Engineer: A loop phenylalanine stands out at this site, near a strand that pairs with our 69-residue minibinder. The target is a glyoxalase/bleomycin resistance protein/dioxygenase superfamily protein from Pseudomonadota.

Target sequence: MNSIWTKVKPSTVKNDSAVEFPTKTRFHIALNVKDVTELKYFYNNLFGKEPHTERDGYIKYDLEEPPLNISLNRVQHNAKGNGNFGIQAKDSLNIEKIESRLKKEGIKIHKLNNGSGIKVKDPEGNQWSITSANG

Starting binder: MEDFISKSFTLKGDDAELDVTILKDDDEYYIYVAFEYDGIKFSANQKVPPEEALEEYEEYVDNARRVMR

Structure prediction before any mutation:
């Protein structure tokens, strides 16, 4: 099964002027998808930002919390939409903003029973859980 | 055929922790990745083909060890 993402690995990221700064770990994943345009709408609302890079059949988001690069790559075959992803945020305020944004756009949300987060699926079936350590 | 229920690897950096786990449940294999930075956690999991499962897990571990120096 290789249609969701190619690799998740640690990396070192440095700014032009960040030579004095301690090395930071950053992860990269790439999703193989059927329809980048439809998923852009979903992920803009999930992440609350526009893609850093966009071209035909390709978008990439640069996230800061967590420090993650995620790209969506249109493929002709083998985009099965069976990924399971999770983000645990520091506090619950971000979850309320995400939930409000998704509801405003008519995206179906499932609340977790303990009130600690939400689950959503992208239009291709990839599942995201957004939770908080402090409820 | 190797008999295992799970194998895991943990890598700790200055501000980050990476955990990679391979799990065998019946005849299905899963790779779980958990990454934590500054109190924020990201996770991903994926069912992997049995014939590729252990090799793919070892690749993640080898890559992680190469970065941690």
């Amino acid at each position: 099964m290789n249609s969701i993402w190619t690799k998740v690995k640690p990396s070192t990221v440095k700014n032009d002027s960040a030579v004095e700064f301690p090395t930071k770990t950053r992860f990269h994943i790439a999703l193989n998808v059927k329809d980048v345009t439809e998923l852009k709408y979903f992920y803009n609302n999930l992440f609350g930002k526009e893609p850093h890079t966009e071209r035909d059949g390709y978008i990439k988001y640069d996230l800061e919390e967590p420090p993650l690069n995620i790209s969506l790559n249109r493929v002709q075959h083998n985009a099965k939409g069976n990924g399971n992803f999770g983000i645990q945020a520091k506090d619950s305020l971000n979850i309320e903003k995400i939930e409000s944004r998704l509801k405003k756009e008519g995206i179906k949300i499932h609340k977790l029973n303990n009130g600690s987060g939400i689950k959503v699926k992208d239009p291709e079936g990839n599942q995201w859980s957004i939770t908080s350590a402090n409820g | 055929m190797e008999d295992f229920i799970s194998k895991s690897f943990t890598l700790k950096g200055d501000d980050a922790e990476l955990d990679v786990t391979i799990l065998k449940d019946d005849d299905e294999y899963y790779i779980y990745v958990a990454f934590e930075y500054d109190g924020i956690k990201f996770s991903a999991n994926q069912k992997v083909p049995p014939e590729e499962a252990l090799e793919e897990y070892e690749e993640y571990v080898d890559n992680a060890r190469r970065v941690m120096r």

Analyst: That is the target's F27, which lies against binder L18 and F35. The binder's fourth strand pairs with target N84, G86 and Q88, and its helix touches target W5. All structures and binding effects here come from computation, not measurement.

Engineer: The first trial changes strands 3 and 4 with F35->L/K41->S/A44->E. What happens?

Analyst: It scores far below the starting design, our baseline. Originally F35 touches target F27 and P67, K41 pairs with target Q88, and A44 meets target F85. The variant cannot be placed reliably. Losing a ring or putting charge beside F85 could hurt, but neither is isolated.

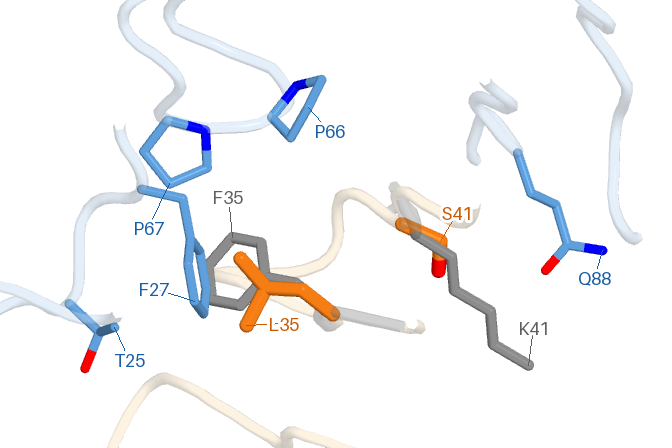
F35->L/K41->S overlaid on the earlier pose near target F27, P67 and Q88, with old side chains gray, new ones orange and target residues blue. The close-ups each come from a single predicted structure, whose polar contacts are dashed; the description keeps to bonds found in a majority of the models.

Engineer: And Y60->F, in the helix?

Analyst: It is predicted to be neutral, so Y60 stays. Without its hydroxyl, the ring still meets target W5 and also reaches F27, suggesting the hydroxyl matters little in this pose.

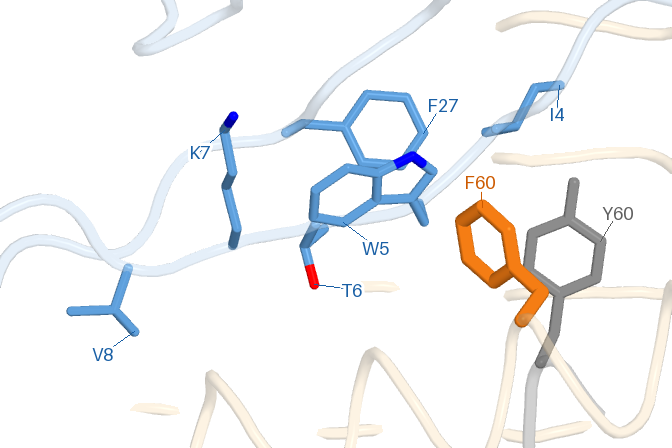
Y60->F with target W5 and F27.

Engineer: What about L18->A/Y60->F/N63->V?

Analyst: Predicted affinity is lower, with no dependable pose. In the baseline, L18 on strand 2 touches target F27, while helix residue N63 grazes target K7. Since Y60->F alone is tolerated, I suspect the other changes, perhaps because alanine is too short to cover F27.

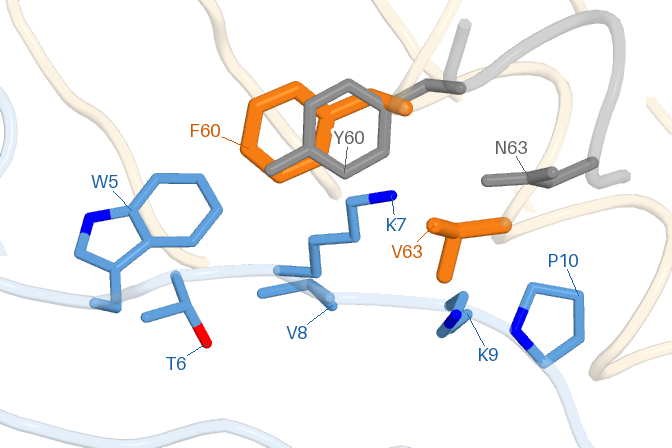
Y60->F/N63->V overlaid on the earlier pose near target W5 and K7.

Engineer: How does Y37->L/K41->P/P49->R fare?

Analyst: It is predicted to destabilize the complex greatly, leaving its arrangement uncertain. Beforehand, Y37 on strand 3 rests on target P67, and loop residue P49 on target M1. Proline lacks a backbone NH and could disrupt position 41's pairing with target Q88, though any of these changes may contribute.

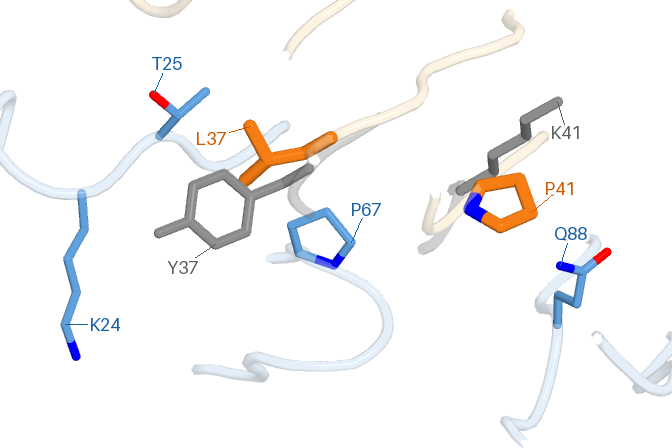
K41->P/Y37->L with target P67 and Q88.

Engineer: What does A64->R do in the helix?

Analyst: It scores below the baseline. A64 has no consistent target contact and the variant has no reliable pose, so contacts don't explain the drop.

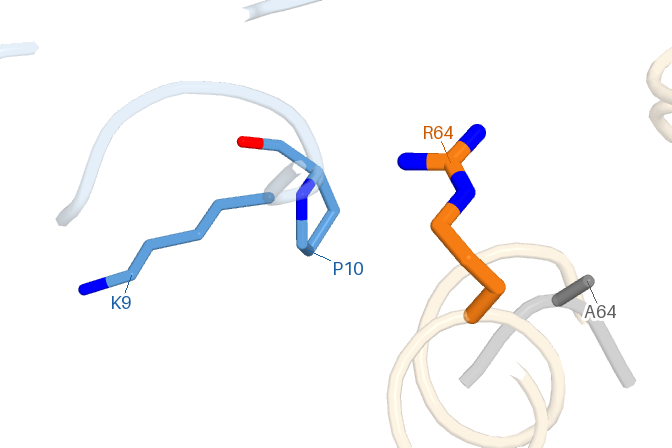
A64->R with target K9 and P10.

Engineer: And A34->V, on strand 3?

Analyst: Predicted affinity is higher, making this the new baseline. Neither residue steadily touches the target, but the pose shifts and binder N63 meets target W5. Valine favors strands, so it may help indirectly by firming the binder's sheet.

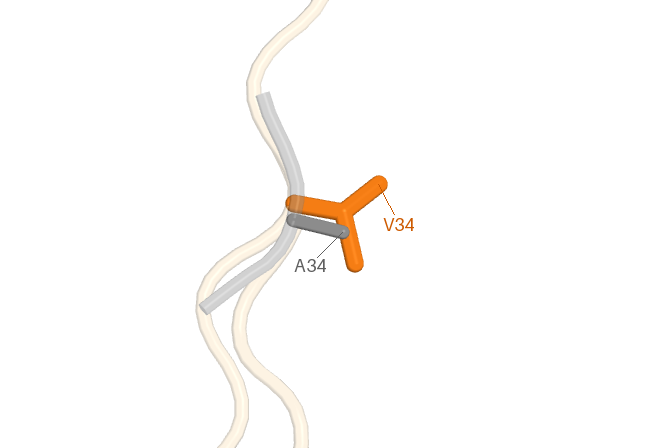
A34->V, with no target residue near enough to draw.

Engineer: With V34 in place, what about F42->D on strand 4?

Analyst: It scores far below the baseline. F42 nestles among hydrophobic target residues, including I29, L68 and W128, whereas the variant finds no convincing placement. Aspartate probably leaves that pocket unfilled, and its charge is costly to bury.

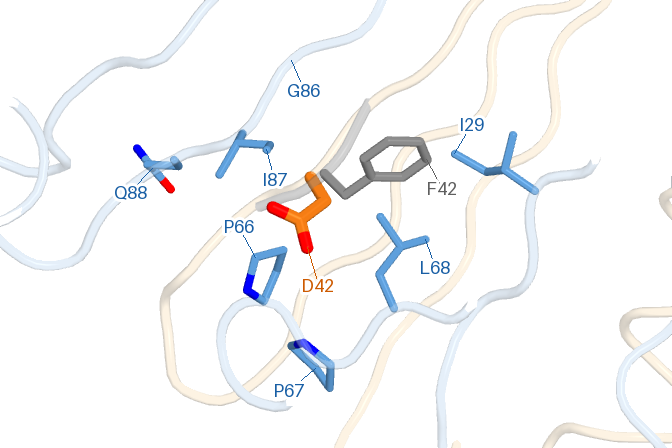
F42->D with target I29, L68 and I87.

Engineer: And A44->D, along the same strand?

Analyst: That is predicted to be deleterious. Aspartate still touches target F85, but the pose shifts. New contacts, including binder F42 against target F27, apparently cannot offset a carboxylate beside a nonpolar ring.

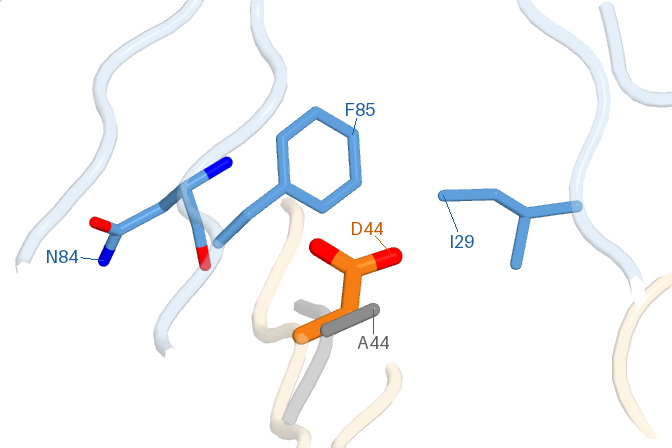
A44->D with target I29, N84 and F85.

Engineer: How does V67->R, in the helix, compare?

Analyst: It scores about level, and V67 stays. Valine only brushes target D16, T25 and R26, while arginine lies against H28. The pose shifts, separating binder I40 from target K90 and binder N63 from target W5, so gains and losses may cancel.

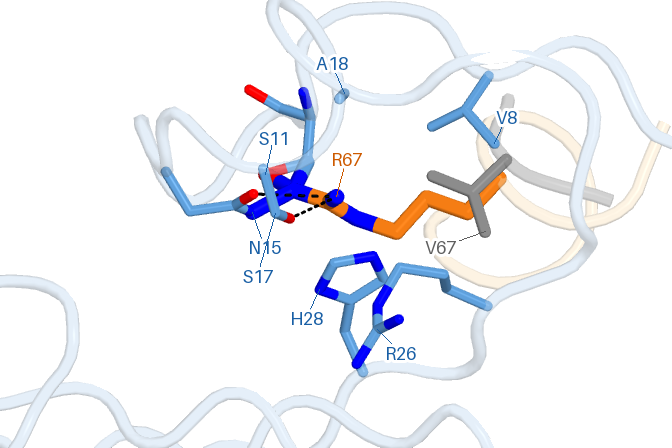
V67->R with target R26 and H28.

Engineer: What about F35->Y on strand 3?

Analyst: Predicted affinity is much higher, and this becomes the baseline. The ring keeps target F27 and P66 and trades P67 for L68, while binder A64 gains target F27. The ring may sit better with a hydroxyl near the target loop's backbone, although no hydrogen bond from it appears in this trial.

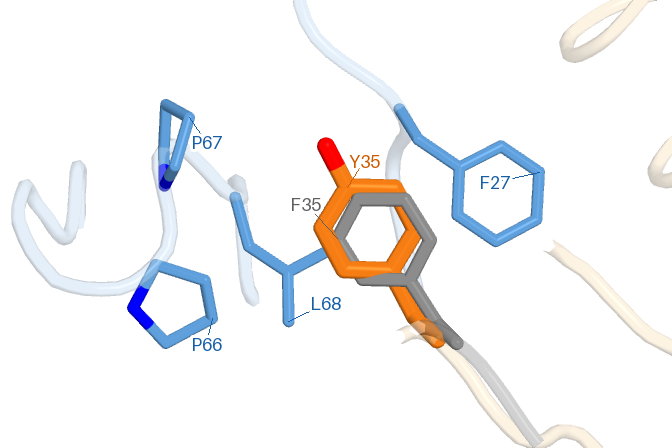
F35->Y with target F27, P66, P67 and L68.

Engineer: And L18->I on that design?

Analyst: It is predicted to be neutral and is not kept. Either isomer covers target F27. Binder Y35 and N63 gain hydrogen bonds to the target backbone at P67 and R26, respectively. Perhaps offsetting that, binder Q46 loses its bond to target N32, and binder A64 leaves F27.

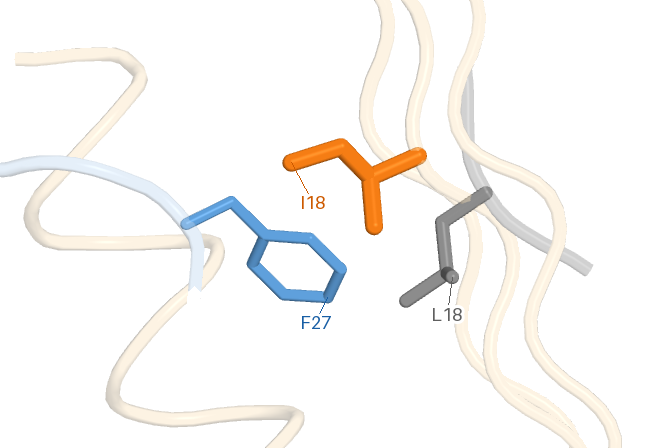
L18->I with target F27.

Engineer: What does N45->D do on strand 4?

Analyst: Predicted affinity is about unchanged, so N45 stays. Binder F42 loses touch with target I87, but position 45 still pairs with target N84 through the backbone, which may explain the tolerance.

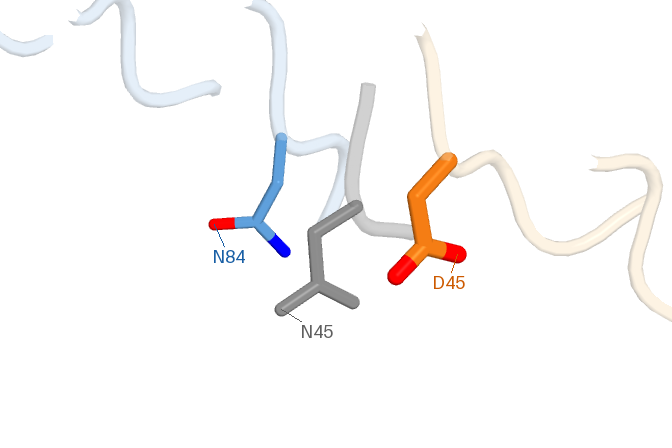
N45->D with target N84.

Engineer: How about Y37->F/K41->E/F42->M?

Analyst: The combination is predicted to be strongly deleterious, with no trustworthy pose. In the baseline, Y37 covers target P66 and P67, K41 pairs with target Q88, and F42 fills the pocket. Flexible methionine may replace that ring poorly, but the charge reversal could also matter.

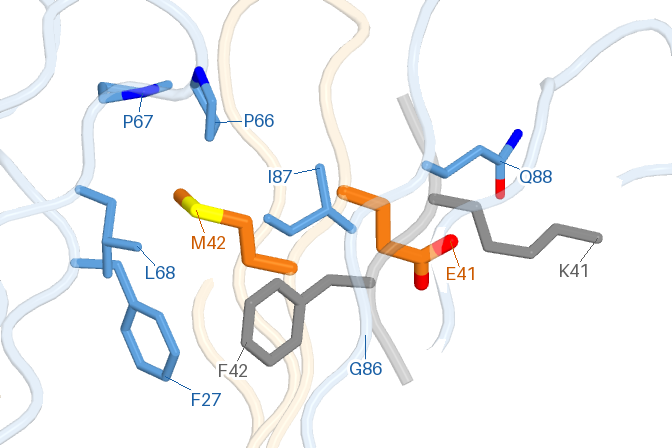
F42->M/K41->E with target L68, I87 and Q88.

Engineer: And E56->F, in the helix?

Analyst: It scores below the baseline. Glutamate skims target N32, whereas phenylalanine reaches target I4. Meanwhile binder F42 loses target I87 and binder Q46 loses its bond to N32, so the new contact may cost more than it brings.

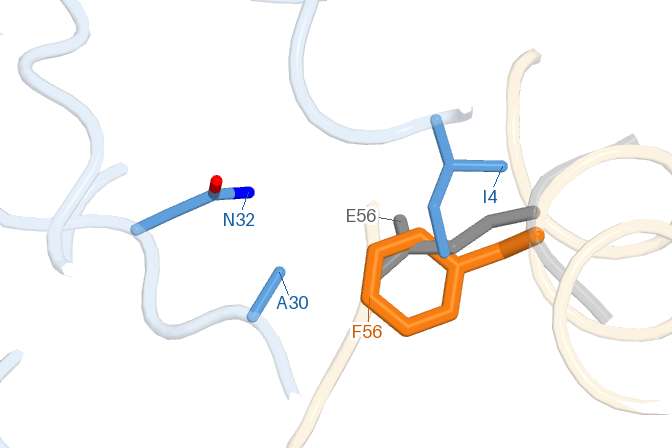
E56->F with target I4, A30 and N32.

Engineer: What comes of Y37->M/A44->Y/A64->D?

Analyst: Predicted affinity is far lower, and the binder sits differently. M37 retains target P67 but loses P66, Y44 touches target V8 as well as F85, and D64 gives up target F27. Bulk at 44 may displace the strand, though the effects cannot be separated.

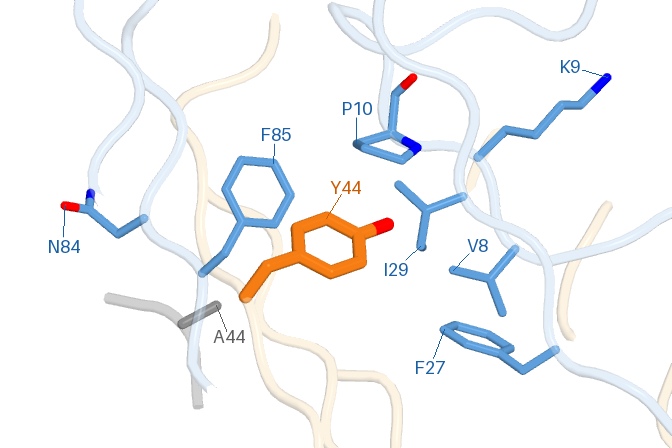
A44->Y with target V8 and F85.

Engineer: And L18->I/K41->R/S43->T?

Analyst: Together they are predicted to stabilize the complex, giving a new baseline. I18 still touches target F27, while R41 and T43 preserve the hydrogen bonds to target Q88 and G86. The gains and losses seen with L18->I alone recur, and binder P49 meets target N78. Since that change alone scores level, the strand 4 changes probably contribute, perhaps through threonine's preference for strands.

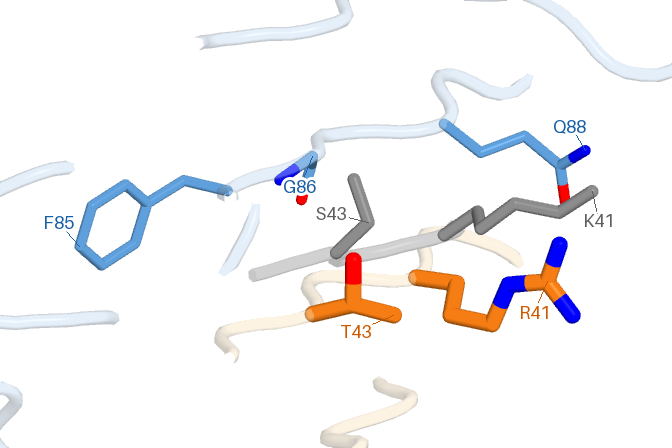
S43->T/K41->R with target F85, G86 and Q88.

Engineer: From there, what about Y37->F/F42->Y/E59->I?

Analyst: It scores about the same, so the baseline holds. F37 keeps target P66 and P67. Y42 retains target L68 but exchanges I29 and W128 for L63, P66, I70 and I87. In the helix, I59 reaches target I4 and W5, where glutamate has no lasting contact. The pocket seems to accept another aromatic ring, at least in this combination.

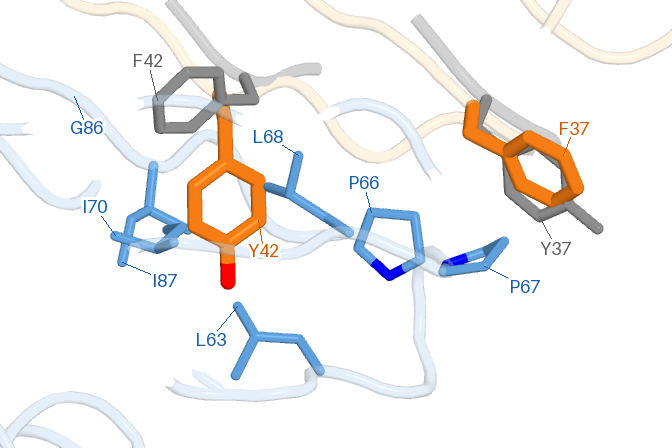
F42->Y/Y37->F with target L63, P66, P67, L68, I70 and I87.

Engineer: And N45->L?

Analyst: It is predicted to be neutral and is not adopted. Binder K47 loses target N82, but backbone pairing with target N84 survives. With asparagine, aspartate and leucine all tolerated, this side chain seems to matter little.

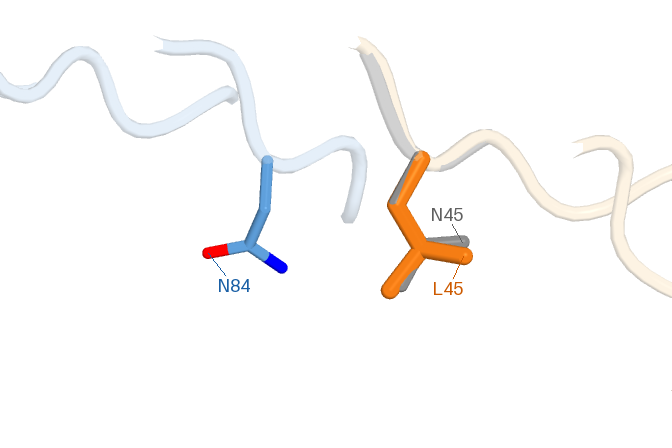
N45->L with target N84.

Engineer: Which design is best overall?

Analyst: The one carrying L18->I/A34->V/F35->Y/K41->R/S43->T. It scores far above the start, and its interface is predicted with confidence.

Its sequence: MEDFISKSFTLKGDDAEIDVTILKDDDEYYIYVVYEYDGIRFTANQKVPPEEALEEYEEYVDNARRVMR

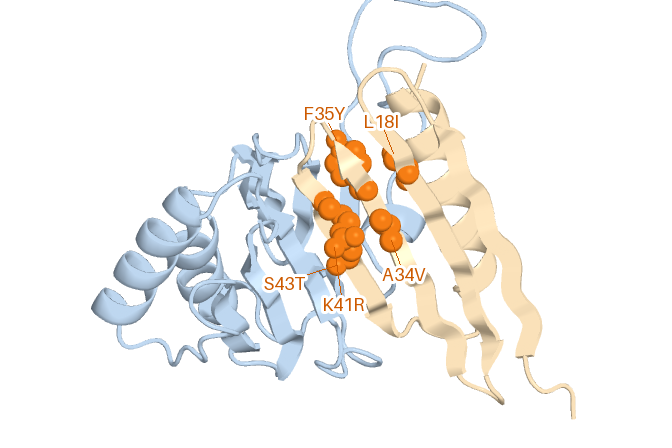
The final complex, with the target pale blue, the binder pale orange and side chains that differ from the start as orange spheres.

Engineer: So what does this target want from a binder?

Analyst: The predictions favor a strand whose positions 41, 43 and 45 pair with target Q88, G86 and N84. Arginine at 41 and threonine at 43 do well together, while 45 is permissive. Between them, 42 suits an aromatic ring for the pocket around target L68, and 44 a small, uncharged residue against target F85.

They also favor surrounding target F27 with leucine or isoleucine at binder position 18, tyrosine at 35, and helix residues Y60, N63 and V67. Y35 gives the clearest single gain and, in the final model, hydrogen-bonds to the backbone of target P67. A ring at binder position 37 covers target P66 and P67, binder D38 forms a salt bridge with target K90, and valine at 34 seems to help indirectly.

The predictions argue against aspartate at binder positions 42 or 44, arginine at 64 and phenylalanine at 56. Proline in the pairing strand and loss of the rings at 35 or 37 are also suspect, though that evidence comes only from combined changes.